# Minibinder edits against a Propionibacteriales ribonuclease P protein

A proline at the start of a helix, flanked by lysine and arginine residues, is the landmark of this site on the ribonuclease P protein component from Propionibacteriales. Every structure and effect described here comes from computational prediction and assessment of the interface, not from measurement.

Target sequence: MLPGPRRLKRPSDFGTTVRRGSRAATPTVVVHVGRSNLQDPPEFTRVGFVVSKKVGNAVTRNRVKRRLRHLASDLASPFVTDVVVRALPAAASEPQRLGDDLRDAWSRAFTKAASC

Starting binder sequence: SREIRNEIRSVLAAIDRLARSAVGKRNAQEVIQMLENAESYEDLEIALLIAYGFLNRLEDGEDDDQ

Predicted complex (target, then binder):
Amino acid sequence: MLPGPRRLKRPSDFGTTVRRGSRAATPTVVVHVGRSNLQDPPEFTRVGFVVSKKVGNAVTRNRVKRRLRHLASDLASPFVTDVVVRALPAAASEPQRLGDDLRDAWSRAFTKAASC
Amino acid sequence: SREIRNEIRSVLAAIDRLARSAVGKRNAQEVIQMLENAESYEDLEIALLIAYGFLNRLEDGEDDDQ
């Protein structure tokens, strides 16, 4: 049984994932998935979250982040890498879409990353 | 633009307020370097995205978490 994802913590690792990773977008979220052949891979897939002020006030941002973290904990990682999940403003206004959108963006981004 | 510079200043001020540990301050310096080294609008937008990711962690109390 694979453990749930760990949290991505360092700004440089966020940067590498966003700049060099594969991206997939939906109306509510964007997912960036790091390359399948990282030079110094983590022991487990790590996930970082980004919720800017465009999503809402601090209470709203925290709620959206917690929801995305919960949803991401159920998703399988086909290979070990880093993942960045970015909320779009619709993540707050259409929260009922988050589960399906995250699954879709996650799957598409991992598929793209596997072919790199 | 002036709006993005104001947003950057606001995010960095919040990070400075919340990053208290040695680890948090080092991560804050990395974010500052990314913003200062941005050579294009795209680089700047990515650096700002990273700054928010770090700020979001600080808002959860994860200042010294490596």

The binder has 66 residues. Its second helix rests on that proline, target P11, while its third helix runs past target F14, V18 and V50. Acidic residues near the binder's C-terminus meet target R7, K9, R61, K65 and R69. Each mutant is made from and compared with the parent sequence, meaning the best design at that point.

1. D65→E lengthens an acidic residue in the binder's tail that forms salt bridges with target R7 and K9. The edit is predicted to be tolerated, with no real gain, and the parent sequence stays. The glutamate lies against K9 and keeps that salt bridge but loses the one to R7, which suggests that the tail does not need this exact pairing.

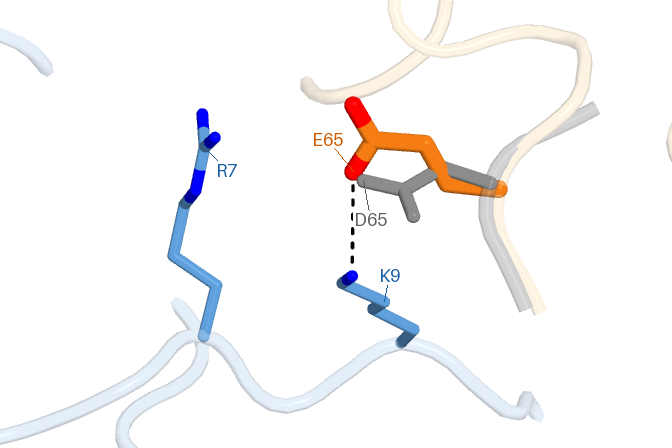
D65→E beside target R7 and K9, with the old side chain in gray, the new one in orange and target residues in blue. Each close-up shows one of several predicted models, with close polar atoms joined by dashes; the text follows the consensus of the predictions, so the two can differ.

2. Y52→T puts a small, branched side chain in the binder's third helix, where tyrosine touches target S52 and K53. The predicted effect is neutral, so tyrosine remains. Threonine keeps the contact with S52 and exchanges K53 for target V50, which may compensate for the missing ring.

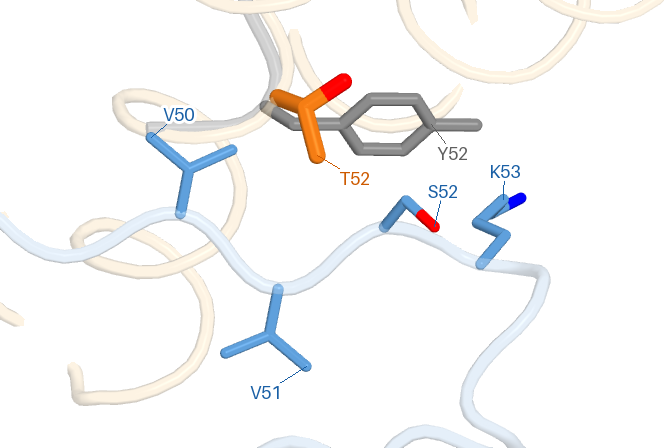
Y52→T with target V50, V51, S52 and K53.

3. E59→W replaces a third-helix glutamate that pairs with target R61. This is predicted to be severely damaging and is dropped. Tryptophan rests against target A58 and N62, but the R61 salt bridge disappears, as does the one between binder D60 and target R69. Added bulk appears to be a poor substitute for charge pairing on this basic helix.

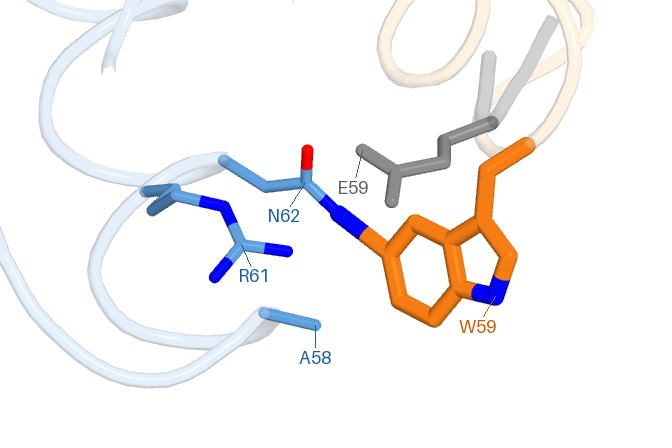
E59→W with target A58, R61 and N62.

4. D65→H changes the tail aspartate that bridges to target R7 and K9. The predicted effect is negative, and aspartate stays. Histidine makes no lasting contact with the target. Since glutamate is tolerated here and histidine is mostly uncharged, the lost negative charge is the likely cause.

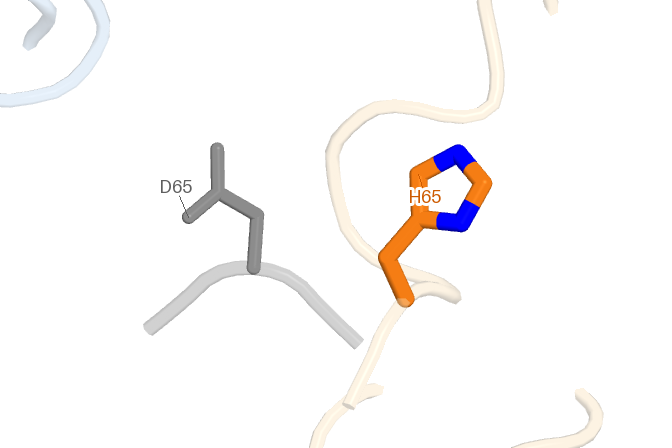
D65→H with the old binder laid onto the new pose and no target residue near enough to be drawn.

5. V31→A trims a second-helix valine that sits against target P11. The predicted effect is strongly negative, so valine is retained. Alanine scarcely reaches the proline, and binder M34 loses its contact with target S12. The valine's methyl groups probably supply a close nonpolar fit to the proline ring that helps seat this helix.

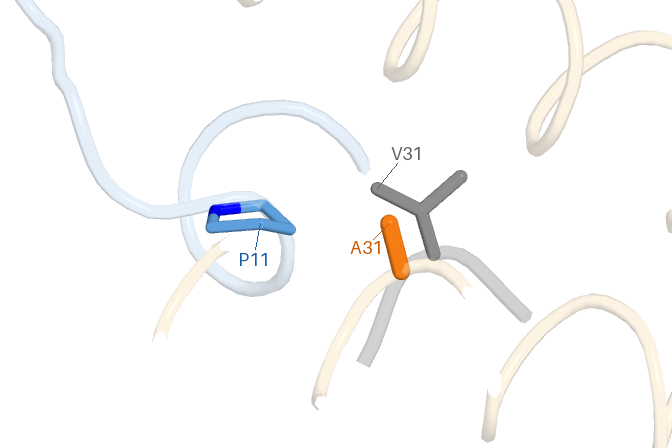
V31→A next to target P11.

6. E7→V alters the binder's first helix, where glutamate lies along target K53. The mutant is set aside because the edit is predicted to be damaging. Valine finds no steady partner, and although some contacts form elsewhere, binder Y52 and N56 no longer fit against target S52 and V51, respectively. A long acidic side chain seems better suited to the lysine than a short nonpolar one.

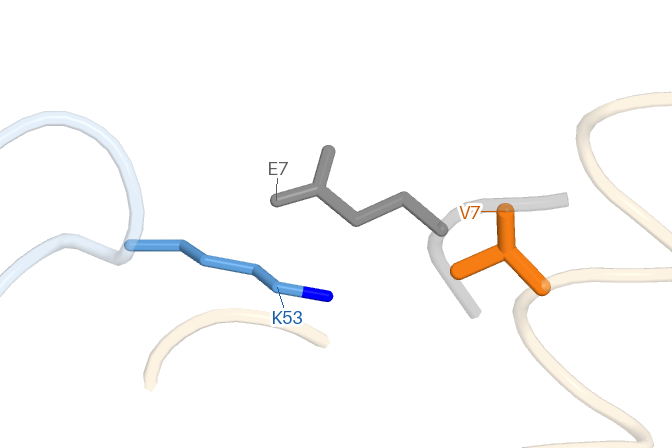
E7→V next to target K53.

7. I46→V shortens a third-helix isoleucine in contact with target V18 and R19. The change is predicted to be tolerated but is not adopted. Valine reaches the same residues, so the extra carbon of isoleucine probably contributes little.

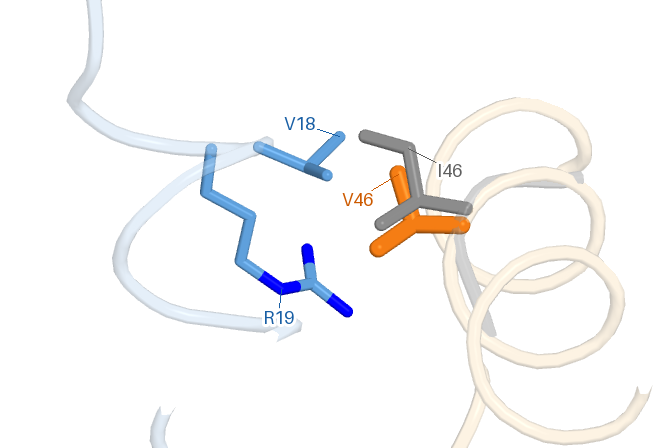
I46→V with target V18 and R19.

8. Q66→N shortens the binder's last residue, whose backbone forms a hydrogen bond to target K9. Essentially no effect is predicted, and the parent sequence is unchanged. Asparagine only grazes target K9 and R10, and the hydrogen bond is gone. A bond at a chain end, which is often mobile, may be worth little.

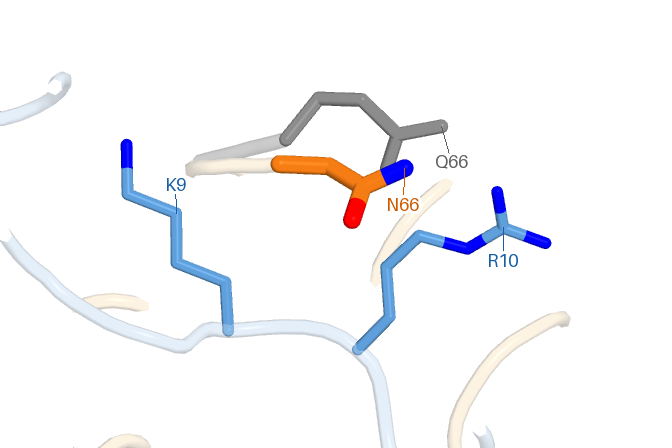
Q66→N with target K9 and R10.

9. Y52→A removes the binder ring that touches target S52 and K53. Here the predicted effect is negative, and the edit is discarded. Alanine has no stable contact with the target, though binder R57 gains one with target F14. Set beside the tolerated threonine, this suggests that the position needs enough side chain to reach the target surface.

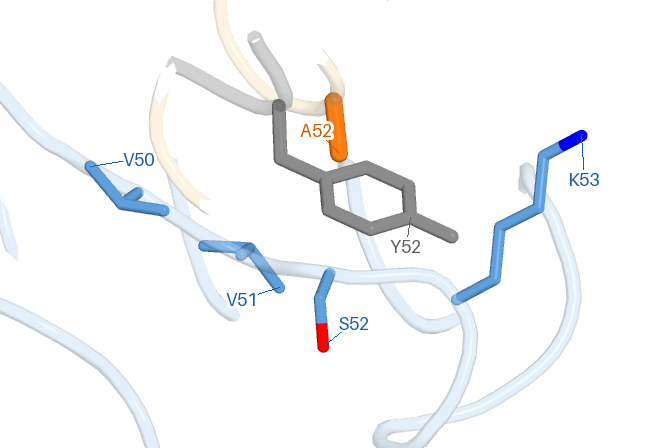
Y52→A with target V50, V51, S52 and K53.

10. G53→I adds a side chain to the third helix, where glycine only skims target F14, F49 and V50. The edit is predicted to be damaging and is not kept. Isoleucine does reach F14 and V50, but among other shifts, binder I50 parts from target G15 and binder R57 stops lying against target K9. Its shape, branched close to the backbone, may disturb the neighbors more than the new contacts repay.

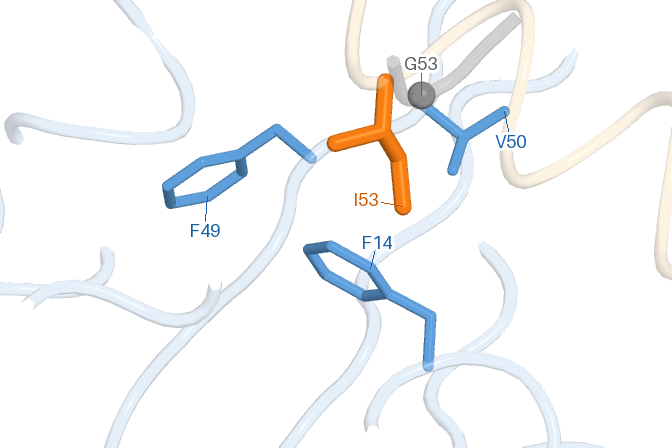
G53→I with target F14, F49 and V50.

11. N27→Y places an aromatic ring in the second helix, where asparagine touches target P11. The predicted effect is positive, and this mutant becomes the parent sequence. Tyrosine keeps the proline contact and extends to target R10. Its broad face probably covers the proline and the adjacent arginine better than a small amide can.

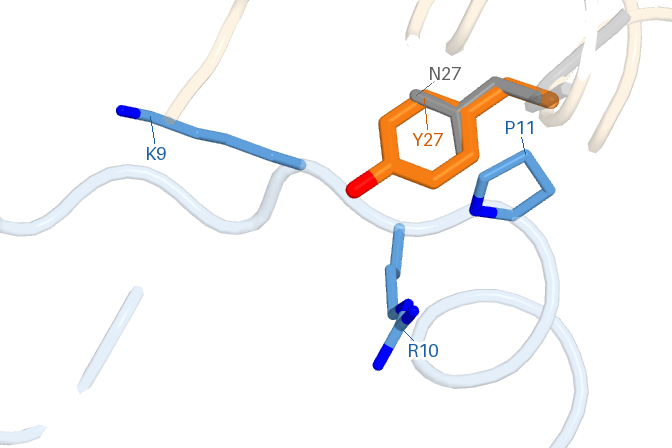
N27→Y with target K9, R10 and P11.

12. Y52→L swaps the binder tyrosine at target S52 and K53 for an aliphatic residue. It is predicted to be highly damaging, so tyrosine stays. Leucine holds on to K53 alone, and binder D65 loses its packing against target K9, despite some gains along the second helix. Tyrosine and threonine both touch target S52 while alanine and leucine do not, so that contact may matter. The contacts do not explain why the penalty is so large.

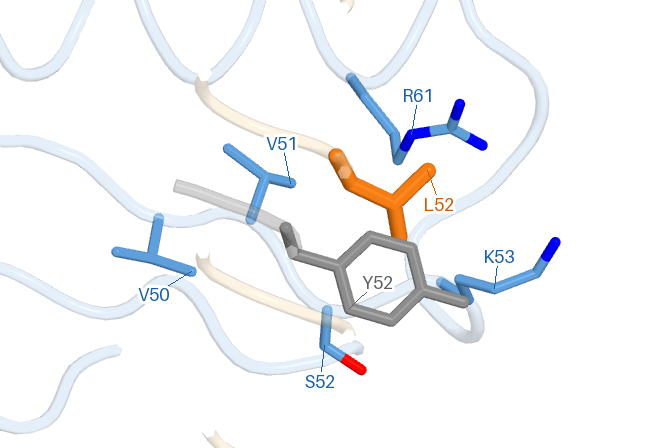
Y52→L with target V50, V51, S52, K53 and R61.

13. I50→T makes a third-helix residue smaller and more polar where it meets target P11, F14 and G15. The edit is predicted to be advantageous and joins Y27 in the parent sequence. Threonine keeps P11 and F14, binder I46 shifts from target V18 to G15, and binder M34 leaves target P11 and S12. Meanwhile binder E42 gains a salt bridge to target R19, and binder Y27 reaches target K9. The smaller residue may let the helices settle differently, but no single contact clearly accounts for the gain.

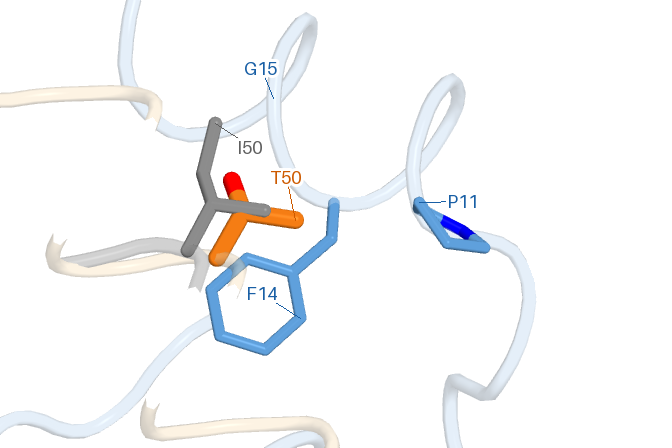
I50→T with target P11, F14 and G15.

14. G53→F introduces a ring at the binder glycine that lies at the edge of contact with target F14, F49 and V50. With a positive predicted effect, it is carried into the parent sequence. Phenylalanine nestles among target L8, K9, F14, G48 and V50, and binder L49 now touches F14 too, although some contacts with target R7 and K65 lapse. A flat ring probably fills this largely nonpolar hollow better than isoleucine, though that edit was made in an earlier parent sequence.

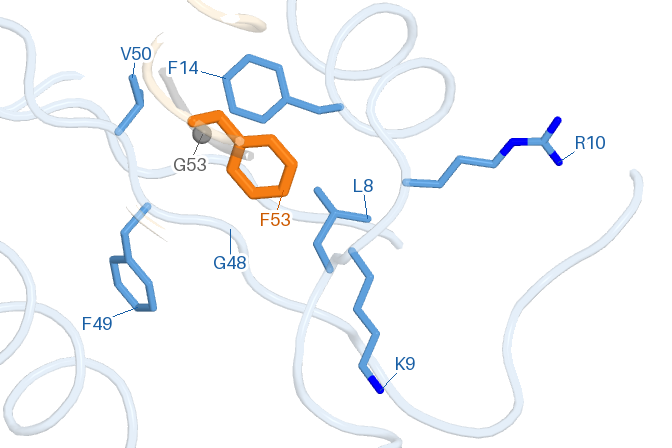
G53→F with target L8, K9, R10, F14, G48, F49 and V50.

15. F53→W enlarges the binder ring that sits among target L8, K9, F14, G48 and V50. The predicted effect is negative, leaving phenylalanine in place. Tryptophan gives up G48 and spreads onto target R10 and P11, while binder Y27 loses its contacts with K9, R10 and P11. The larger ring seems to spill out of the hollow at the tyrosine's expense.

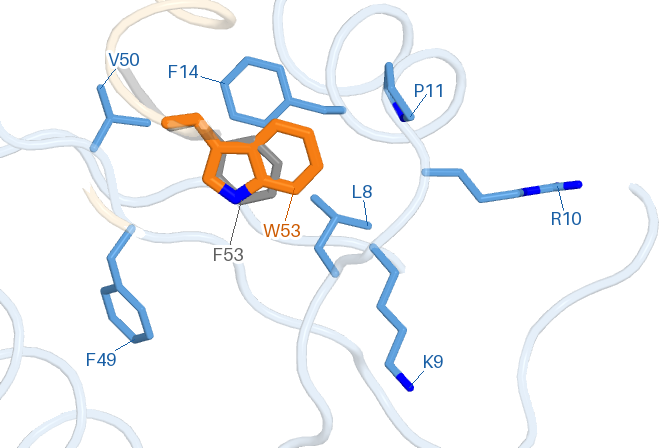
F53→W with target L8, K9, R10, P11, F14, F49 and V50.

16. R57→L removes the charge from a third-helix residue lying against target K9. This edit is predicted to be very damaging and is rejected. Leucine touches target R7 as well as K9, but binder Y27 loses target K9 and R10, and binder E30 no longer rests on R10. Arginine may help keep that target loop arranged against the second helix, an indirect role that its own contacts would not reveal.

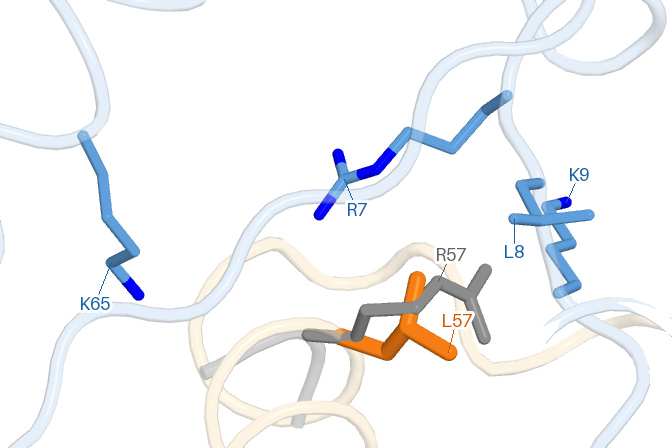
R57→L with target R7, L8, K9 and K65.

17. E42→D shortens the third-helix glutamate that forms a salt bridge with target R19. The predicted effect is negligible, and glutamate is retained. Aspartate makes no persistent target contact. The bridge may be dispensable because binder D43 also pairs with R19 in the parent sequence.

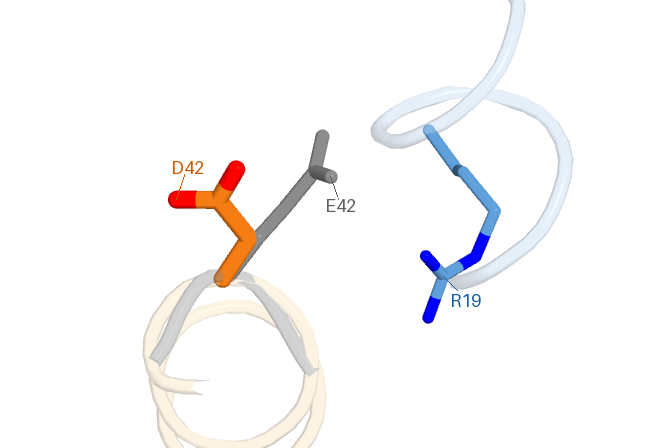
E42→D next to target R19.

The best design overall is mutant 14, which carries N27→Y, I50→T and G53→F. Their combined predicted effect relative to the start is strongly positive, and the interface is modelled with confidence.

Final binder sequence: SREIRNEIRSVLAAIDRLARSAVGKRYAQEVIQMLENAESYEDLEIALLTAYFFLNRLEDGEDDDQ

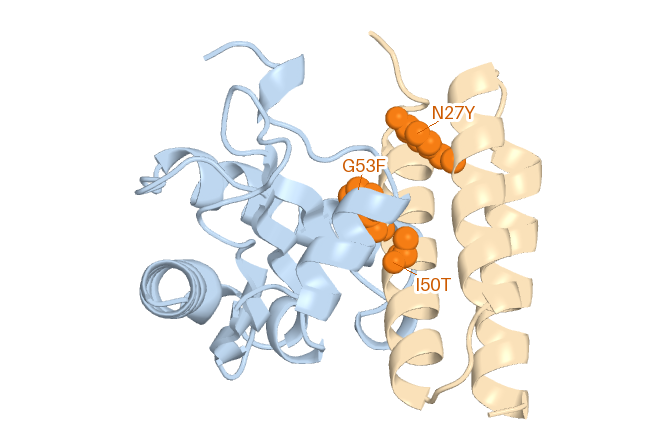
The whole final complex, with the target in pale blue, the binder in pale orange and the side chains changed from the start (Y27, T50 and F53) as orange spheres.

The predictions favor a binder that covers target P11 and fills the hollow beside target F14 and V50. Around the proline, that means tyrosine at binder position 27, valine over alanine at 31, and threonine over isoleucine at 50. For the hollow, they favor phenylalanine at binder position 53. Binder position 52 does best with a side chain that reaches target S52, either tyrosine or threonine, and position 57 with arginine over leucine.

Around this core, the predictions favor acidic side chains facing the target's lysines and arginines. Glutamate is preferred at binder positions 7 and 59, and either acid serves at 65, although that residue has no steady contact in the final model. Binder D43, D60 and E62 also form modelled salt bridges but are untested, while binder positions 42, 46 and 66 accept conservative shortening. The edits to avoid are uncharged replacements at binder positions 7, 59 and 65, alanine or leucine at 52, and isoleucine or tryptophan at 53, where new contacts come at the cost of those made by other binder residues.